Designing a helical minibinder against a Silanimonas outer membrane beta-barrel

The chemical problem at this site is that exposed hydrophobic side chains lie among many aspartates and glutamates. A binder has to cover the greasy patches without leaving the neighbouring carboxylates buried and unpaired. The target is an outer membrane beta-barrel protein from Silanimonas sp., possibly one domain of it, and the site is mostly strand with a few loop residues. Nothing here is measured experimentally: the structures and all effects on binding are computational predictions.

Target sequence: MNRTTLSALLGLALALAAAPAAQAAESPLSYTYVEAHYNNLNIDVVDDLDLSGNGGGINASLAFGESDFYGFAGYETASGEFVDVDFDLGRLTGGVGYALPIDERLHVLGEVAYVDYRGEASRDGESEDANVDGYRVSVGLRGLMADNLEGIAKIGYTLVEDSGYTLFDGAVAEMGVRWHIDRAWSAGLSTELGDGINSFKLGLRLQW

Starting binder, 78 residues: DKEATRKEIVLIINVIKLLFYLKNRGFFGGKVKTIDDLIDFVEDNKDMVLEAVDFMGFDVDDEEFVEQMLEFLKKLAK

Co-folded model of the target and the binder:
Amino acid sequence: MNRTTLSALLGLALALAAAPAAQAAESPLSYTYVEAHYNNLNIDVVDDLDLSGNGGGINASLAFGESDFYGFAGYETASGEFVDVDFDLGRLTGGVGYALPIDERLHVLGEVAYVDYRGEASRDGESEDANVDGYRVSVGLRGLMADNLEGIAKIGYTLVEDSGYTLFDGAVAEMGVRWHIDRAWSAGLSTELGDGINSFKLGLRLQW
Amino acid sequence: DKEATRKEIVLIINVIKLLFYLKNRGFFGGKVKTIDDLIDFVEDNKDMVLEAVDFMGFDVDDEEFVEQMLEFLKKLAK
């Protein structure tokens, strides 16, 4: 992670930590939260050429006052080995969303985000890095399937460029469940499926 | 030899980028499933692969890149 990315992530984390948020949230479907997670990432090029890695990440979200808008940011990593080369992959996400409450139990979401993919490969003390970035737009549903069980489903489209050409673009899907331990804490399990890039997350969220 | 290690790492990064680009753009047509299929695809469609390499603009000669990529893929297949 370079200094500019680290500084931006730290600034967002400090801003979110300064929010008046010692209180438990009233609604299980809060848009003001922080989350830490384990993640597993798989990149499938062909059947016998794939990369997989494990790591962790953080996500944060902040509801904008009494509006239905929220802002979010996150950073996640995964590490592994490929052809005797150690790799570290990272994704920085930042965006804004709108949560339309259909009722107390169901929200329709629209989101736009900037995404920055980073990779570092190293062997024998030598390393090289690369990054590509782009945008994602998505729509989704977030709702209570039971009093303490939340579901989420999103579909979106990601476009990523590298040096003036589209490296890839494609549909992505996210599906997940979240068990609310109490008004403040929840545990979640989710998967993201894209064109050749898949991930799985298991995390713990503290909301306000 | 540090420079040689660094150049190999750069090659691997650029090969993965090219393969991902070709796959995402539909050049494989669903027939490329293994590394051996990739090698055959590149050898059978060398002019098209060279055009893609040229379009992507790696910091190495296009034909040299394709040769290095084939060598890398053949090593992986073994």

Helix 1 of the binder makes most of the contacts. It runs from target Arg123, Glu126 and Glu128, past Phe82, to Leu167, Phe168 and Asp169. The following loop and helix 2 meet target residues 46 to 49, helix 3 meets target Tyr165, and helix 4 meets target Val83. Every mutation is in the binder, and each trial is compared with the parent, the best design up to that point.

Trial 1, Arg6Ala + Lys33Leu + Leu38Ile, is predicted to be deleterious. Arg6 lies against target Glu128 and forms a salt bridge with it, whereas alanine hardly reaches. Loop residue 33 keeps its backbone hydrogen bond to target Asp47, and Ile38 in helix 2 still touches target Val46. The lost ion pair is a plausible cause, though binder Lys23 also loses a hydrogen bond to the target Val45 backbone.

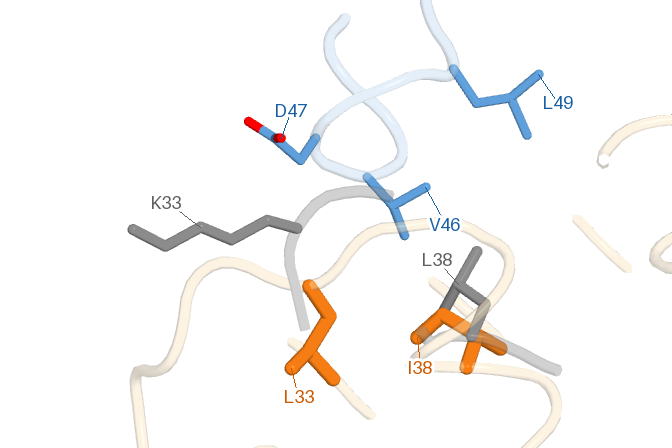
Lys33Leu and Leu38Ile near target Val46, Asp47 and Leu49, with old side chains gray, new ones orange and target residues blue. Each close-up shows one of several predicted models, with close polar atoms joined by dashes; the text follows the consensus of the predictions, so the two can differ.

Trial 2, Met56Ile + Phe72Leu, is predicted to be neutral, so the parent stays. Isoleucine takes over methionine's contact with target Tyr165. The smaller Leu72 lets go of target Val83, which binder Ile12 now touches. Neither original side chain appears essential.

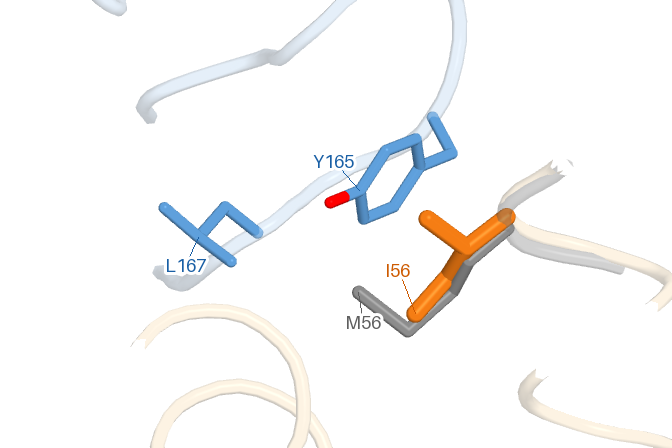
Met56Ile beside target Tyr165 and Leu167.

Trial 3, Phe20Ile + Arg25Lys, is superior by the score and becomes the parent. On helix 1, Phe20 contacts target Ile43, Phe168 and Ile197, while the shorter, branched Ile20 rests on target Leu167. Lys25 preserves arginine's salt bridge to target Asp169. A compact side chain may seat the helix more comfortably, but the contacts do not establish which mutation helps.

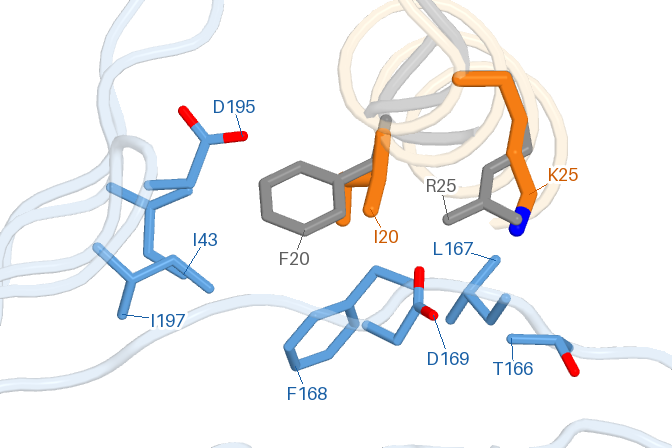
Phe20Ile and Arg25Lys with target Ile43, Leu167, Phe168, Asp169 and Ile197.

Trial 4, Glu8Tyr + Asn24Lys, is inferior by the score. Tyr8 gives up a salt bridge with target Arg123 for packing on Asp84, Val85 and Arg123 and a hydrogen bond to Asp84. Lys24 stays on target Phe168, but its hydrogen bond moves from the backbone of Asp169 to that of Asp195. The added surface apparently does not repay the loss of the original polar pairings.

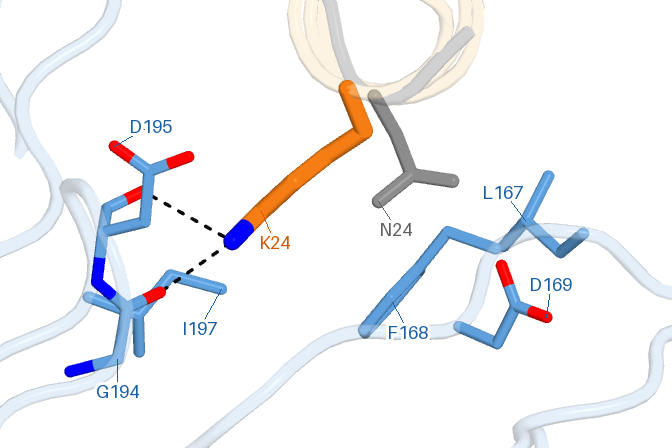
Asn24Lys near target Phe168, Asp169 and Asp195.

In trial 5, Arg6Lys + Asn24Leu is predicted to be deleterious. Lys6 still touches target Glu128 but forms no salt bridge, so charge alone does not reproduce arginine's contact. Leu24 lies on target Phe168 and Asp195, with no polar group to offer the Asp169 backbone. Binder Ile20 and Tyr21 also slip off target Leu167 and Tyr165, respectively.

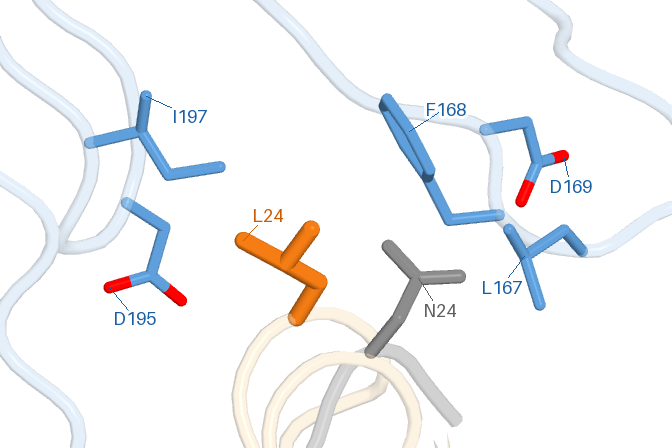
Asn24Leu among target Phe168, Asp169 and Asp195.

Trial 6, Ile13Ala + Asn24Gln + Leu76Phe, is far inferior by the score. The model cannot place this binder reliably, so there are no new contacts to interpret. In the parent, Ile13 covers target Ala121 and Glu128, Asn24 bonds to the Asp169 backbone, and Leu76 touches Val83. Shrinking a hydrophobic side chain in the middle of helix 1 could be costly, as could lengthening the amide at 24.

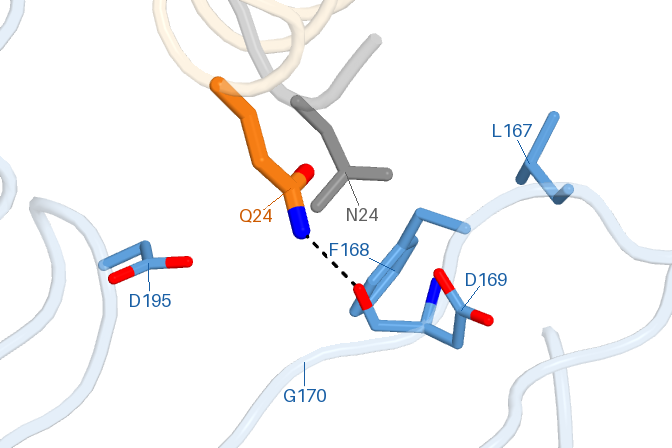
Asn24Gln with target Leu167, Phe168 and Asp169.

Trial 7, Arg6Tyr + Lys33Tyr, comes out neutral in the prediction and is not kept. Tyr6 spreads over target Glu126, Ser127 and Glu128 and hydrogen bonds to Glu128, perhaps compensating for the salt bridge. That would fit trials 1 and 5, where neither alanine nor lysine makes a polar contact there. Residue 33 again binds target Asp47 through its backbone.

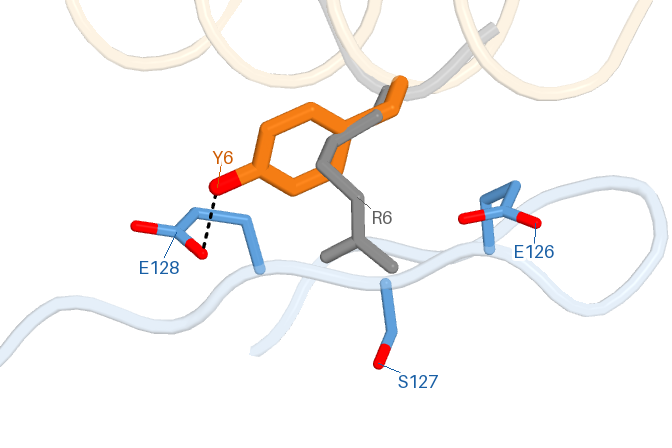
Arg6Tyr against target Glu126, Ser127 and Glu128.

Trial 8, Glu8Phe + Lys25Asn + Val32Trp, is predicted to be strongly deleterious. Phe8 touches target Val85 and Arg123 but cannot pair with the charge, and Asn25 only grazes target Thr166, leaving its Asp169 salt bridge behind. In the loop, Trp32 makes fuller contact with target Val46 than valine does. Binder Ile12 and Ile16 also come off target Phe82, so both electrostatics and packing probably suffer.

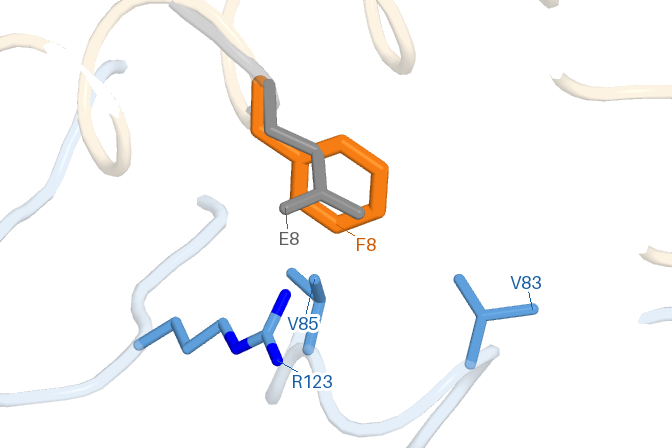
Glu8Phe near target Val83, Val85 and Arg123.

Trial 9, Asn24Asp + Lys33Leu + Phe72Leu, is inferior by the score. Asp24 retains the contact with target Phe168 and the hydrogen bond to the Asp169 backbone, but puts a negative charge beside that carboxylate. Leu33 keeps the backbone bond to target Asp47, and Leu72 again leaves Val83. Repulsion is a reasonable suspect, as is removing a positive charge from the loop next to an acidic target segment.

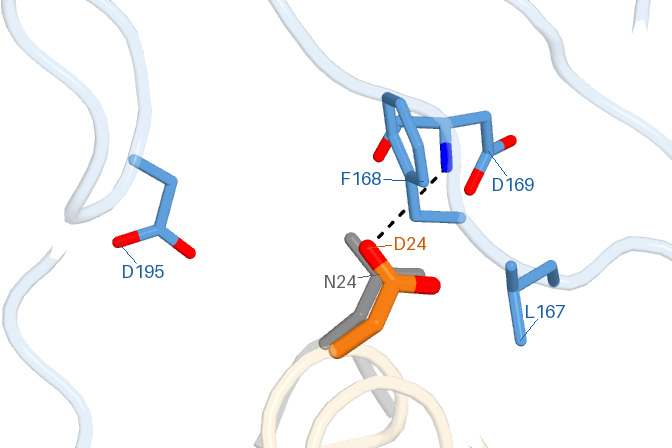
Asn24Asp beside target Phe168, Asp169 and Asp195.

With trial 10, Glu8Gln + Leu19Tyr + Tyr21Ile, the predicted effect is strongly deleterious. The binder settles in a different position. Gln8 has no lasting contact to replace the target Arg123 salt bridge, residue 19 moves from target Val45 to Phe82 and Val83, and residue 21 moves from target Tyr165 and Leu167 to Val46. These new partners probably reflect the displaced helix more than any local preference.

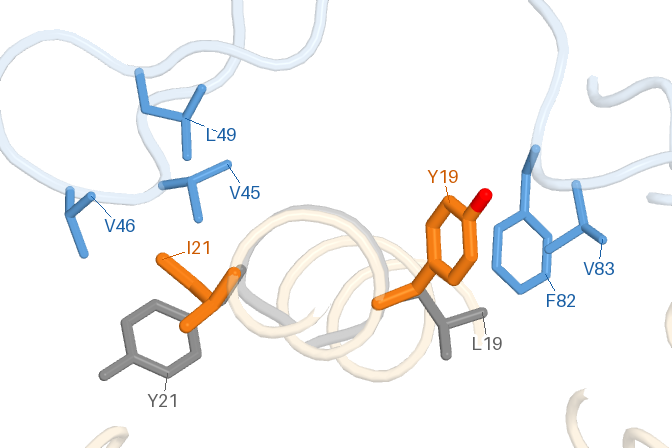
Tyr21Ile and Leu19Tyr near target Val45, Val46, Phe82 and Val83, with the old binder laid onto the new pose.

Trial 11, Thr5Asp + Lys17Arg, is predicted to be deleterious. Thr5 fits against target Arg123 and Glu126, whereas Asp5 gains a salt bridge to Arg123 at the price of sitting near target Asp124. Arg17 keeps lysine's pairing with target Asp162, but binder Tyr21 and Met56 lose hold of target Tyr165, and Tyr21 of Leu167 too. Either the like charges or the lost packing could outweigh the new ion pair.

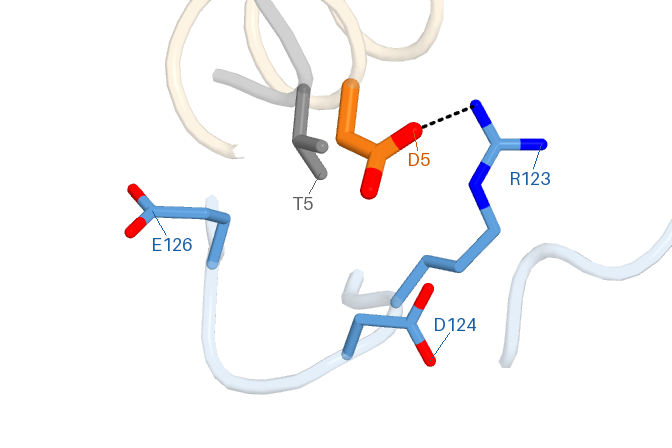
Thr5Asp among target Arg123, Asp124 and Glu126.

Trial 12, Lys2Pro + Ile9Leu + Phe55Met, is predicted to be beneficial, and all three mutations pass into the parent. Leu9 keeps isoleucine's contacts with target Ala121, Ser122, Glu126 and Glu128 and extends to Val85 and Ser127. Branching farther from the backbone may let it fill this patch better. Pro2, in the first helical turn where proline is usually tolerated, still touches target Glu126, and Met55 stays on Tyr165. Binder Arg6 and Ile13 gain packing on target Glu126 and Asp129, respectively. Leu9 offers the clearest explanation, although it is not tested alone.

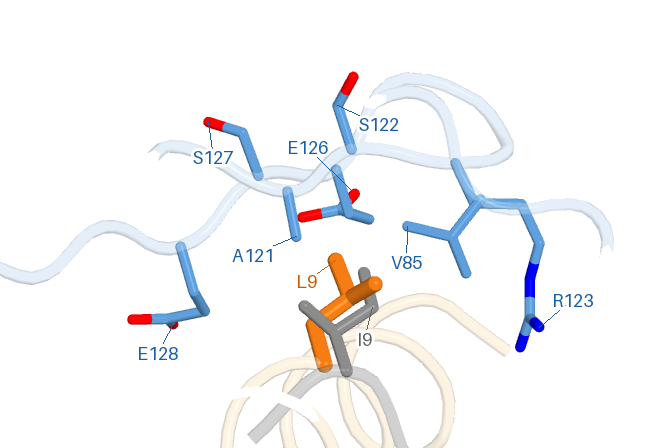
Ile9Leu with target Val85, Ala121, Ser122, Glu126, Ser127 and Glu128.

Trial 13, Leu9Gln + Val32Ser + Thr34Arg, is far inferior by the score, and no dependable binding arrangement emerges. In the parent, Val32 and Thr34 only brush target Val46 and, for Thr34, Asp48, while Leu9 is extensively packed. A polar amide in leucine's place is the likeliest problem, though the loop mutations might disturb the binder's own fold.

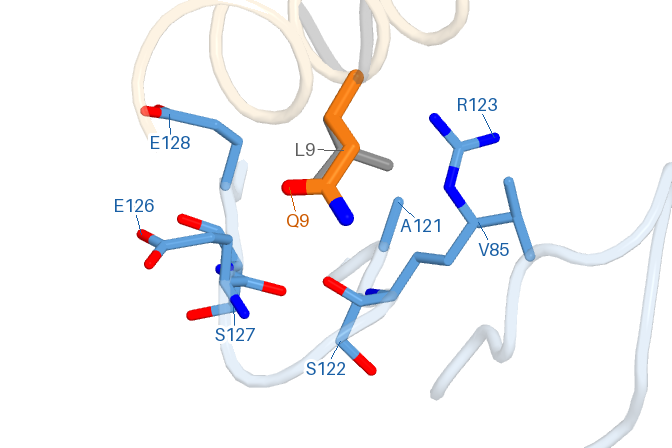
Leu9Gln near target Val85, Ala121 and Glu128, with the variant laid onto the earlier design's pose.

In trial 14, Ile13Ala + Lys17Arg + Phe72Leu is predicted to be strongly deleterious. Ala13 abandons isoleucine's contacts with target Ala121, Glu128 and Asp129. Arg17 keeps the target Asp162 salt bridge, and Leu72 loses only a faint contact with Val83. Both designs containing Ala13 fare very poorly, suggesting that this position needs bulk, though Arg17 also accompanies a loss in trial 11.

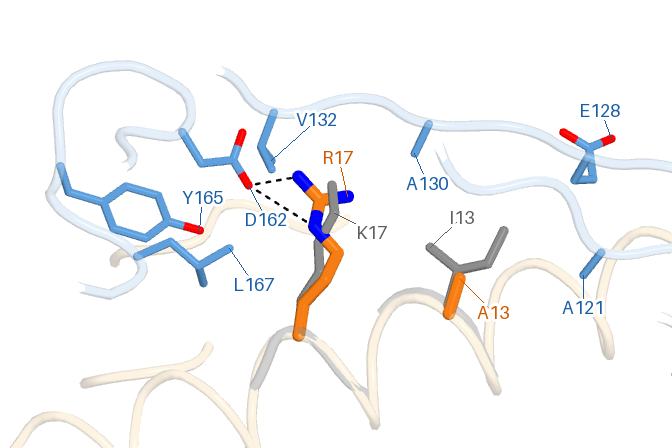
Lys17Arg and Ile13Ala near target Ala121, Glu128 and Asp162.

Trial 15, Leu19His + Lys23Arg, is neutral by the score and leaves the parent unchanged. His19 keeps leucine's packing on target Val45 and hydrogen bonds to its backbone. Arg23 retains the bond to the target Asp44 backbone, gives up the one to Val45, and pairs with Asp195. Binder Lys25 meanwhile loses its salt bridge to target Asp169, so the exchanges may simply cancel.

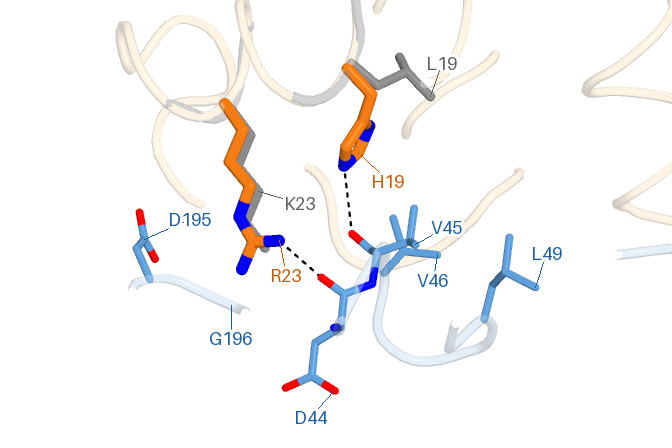
Lys23Arg and Leu19His with target Asp44, Val45 and Asp195.

Trial 16, Thr5Tyr + Ile12Leu + Lys23Arg, is inferior by the score. Tyr5 trades target Arg123 for Asp124 while still touching Glu126, and Leu12 adds target Val85 to its Phe82 contact. Arg23 turns to target Asp195, dropping the backbone bonds to Asp44 and Val45. Binder Arg6 also loses a salt bridge to target Glu126 and a hydrogen bond to the Ser127 backbone, possibly because of the bulky ring next door.

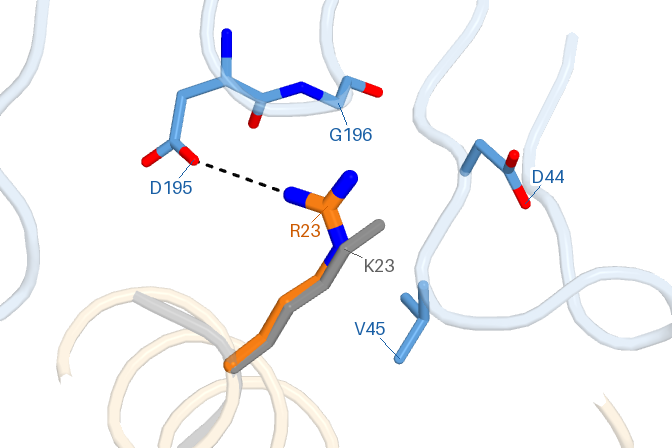
Lys23Arg near target Asp44, Val45 and Asp195.

Trial 17, Glu8Asp + Leu76Phe, is predicted to be neutral and is not adopted. The shorter Asp8 still pairs with target Arg123, and Phe76 takes leucine's place on target Val83. This supports a preference for negative charge at 8 and makes Phe76 an unlikely main cause of the loss in trial 6.

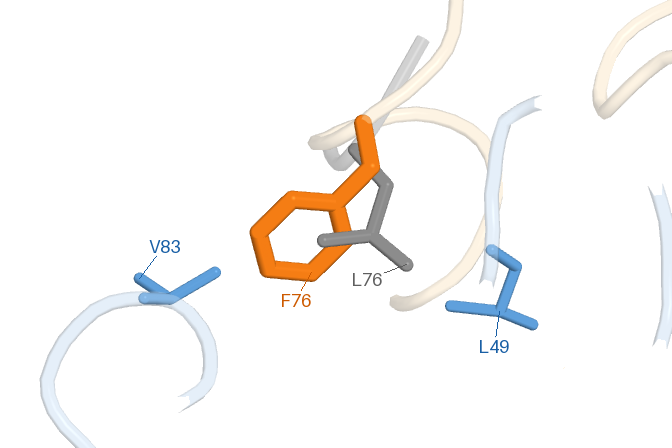
Leu76Phe beside target Leu49 and Val83.

The best design comes from trial 12 and carries Lys2Pro + Ile9Leu + Phe20Ile + Arg25Lys + Phe55Met. It is far superior to the start by the score, and its interface is predicted with confidence.

Final binder: DPEATRKELVLIINVIKLLIYLKNKGFFGGKVKTIDDLIDFVEDNKDMVLEAVDMMGFDVDDEEFVEQMLEFLKKLAK

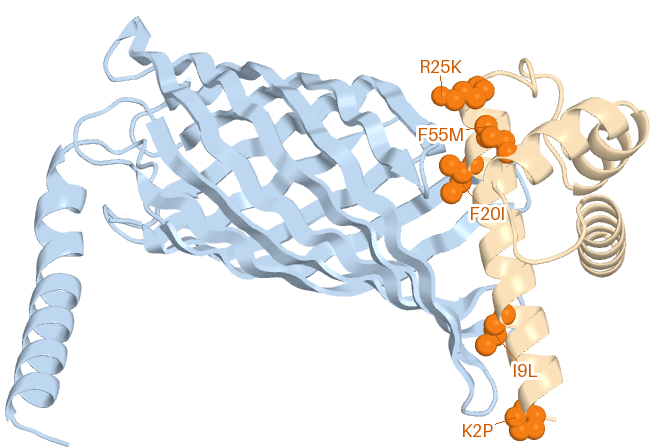
The final complex, with the target pale blue, the binder pale orange and side chains that differ from the start as orange spheres.

The predictions favor a binder whose first helix presents a row of aliphatic side chains: Leu9 and Ile13 around target Ala121 and Glu128, Ile12 and Ile16 on target Phe82, and Ile20 on target Leu167 and Phe168. Tyr21, backed by Met55 and Met56, covers target Tyr165. Since mutations always come in groups, the preferences at single positions remain inferences.

Around that row, the predictions favor matched polar groups: an acid at 8 for target Arg123, arginine or perhaps tyrosine at 6 for target Glu128, lysines at 17 and 25 for target Asp162 and Asp169, and a small neutral amide, Asn24, for the target Asp169 backbone. Binder positions 56, 72 and 76 appear tolerant of hydrophobic swaps, and residue 33 binds through its backbone. The changes to avoid are shrinking residue 13, making residue 9 polar, removing the charge at 8, replacing Asn24, and placing an acid beside the target's own carboxylates, as at 5 or 24.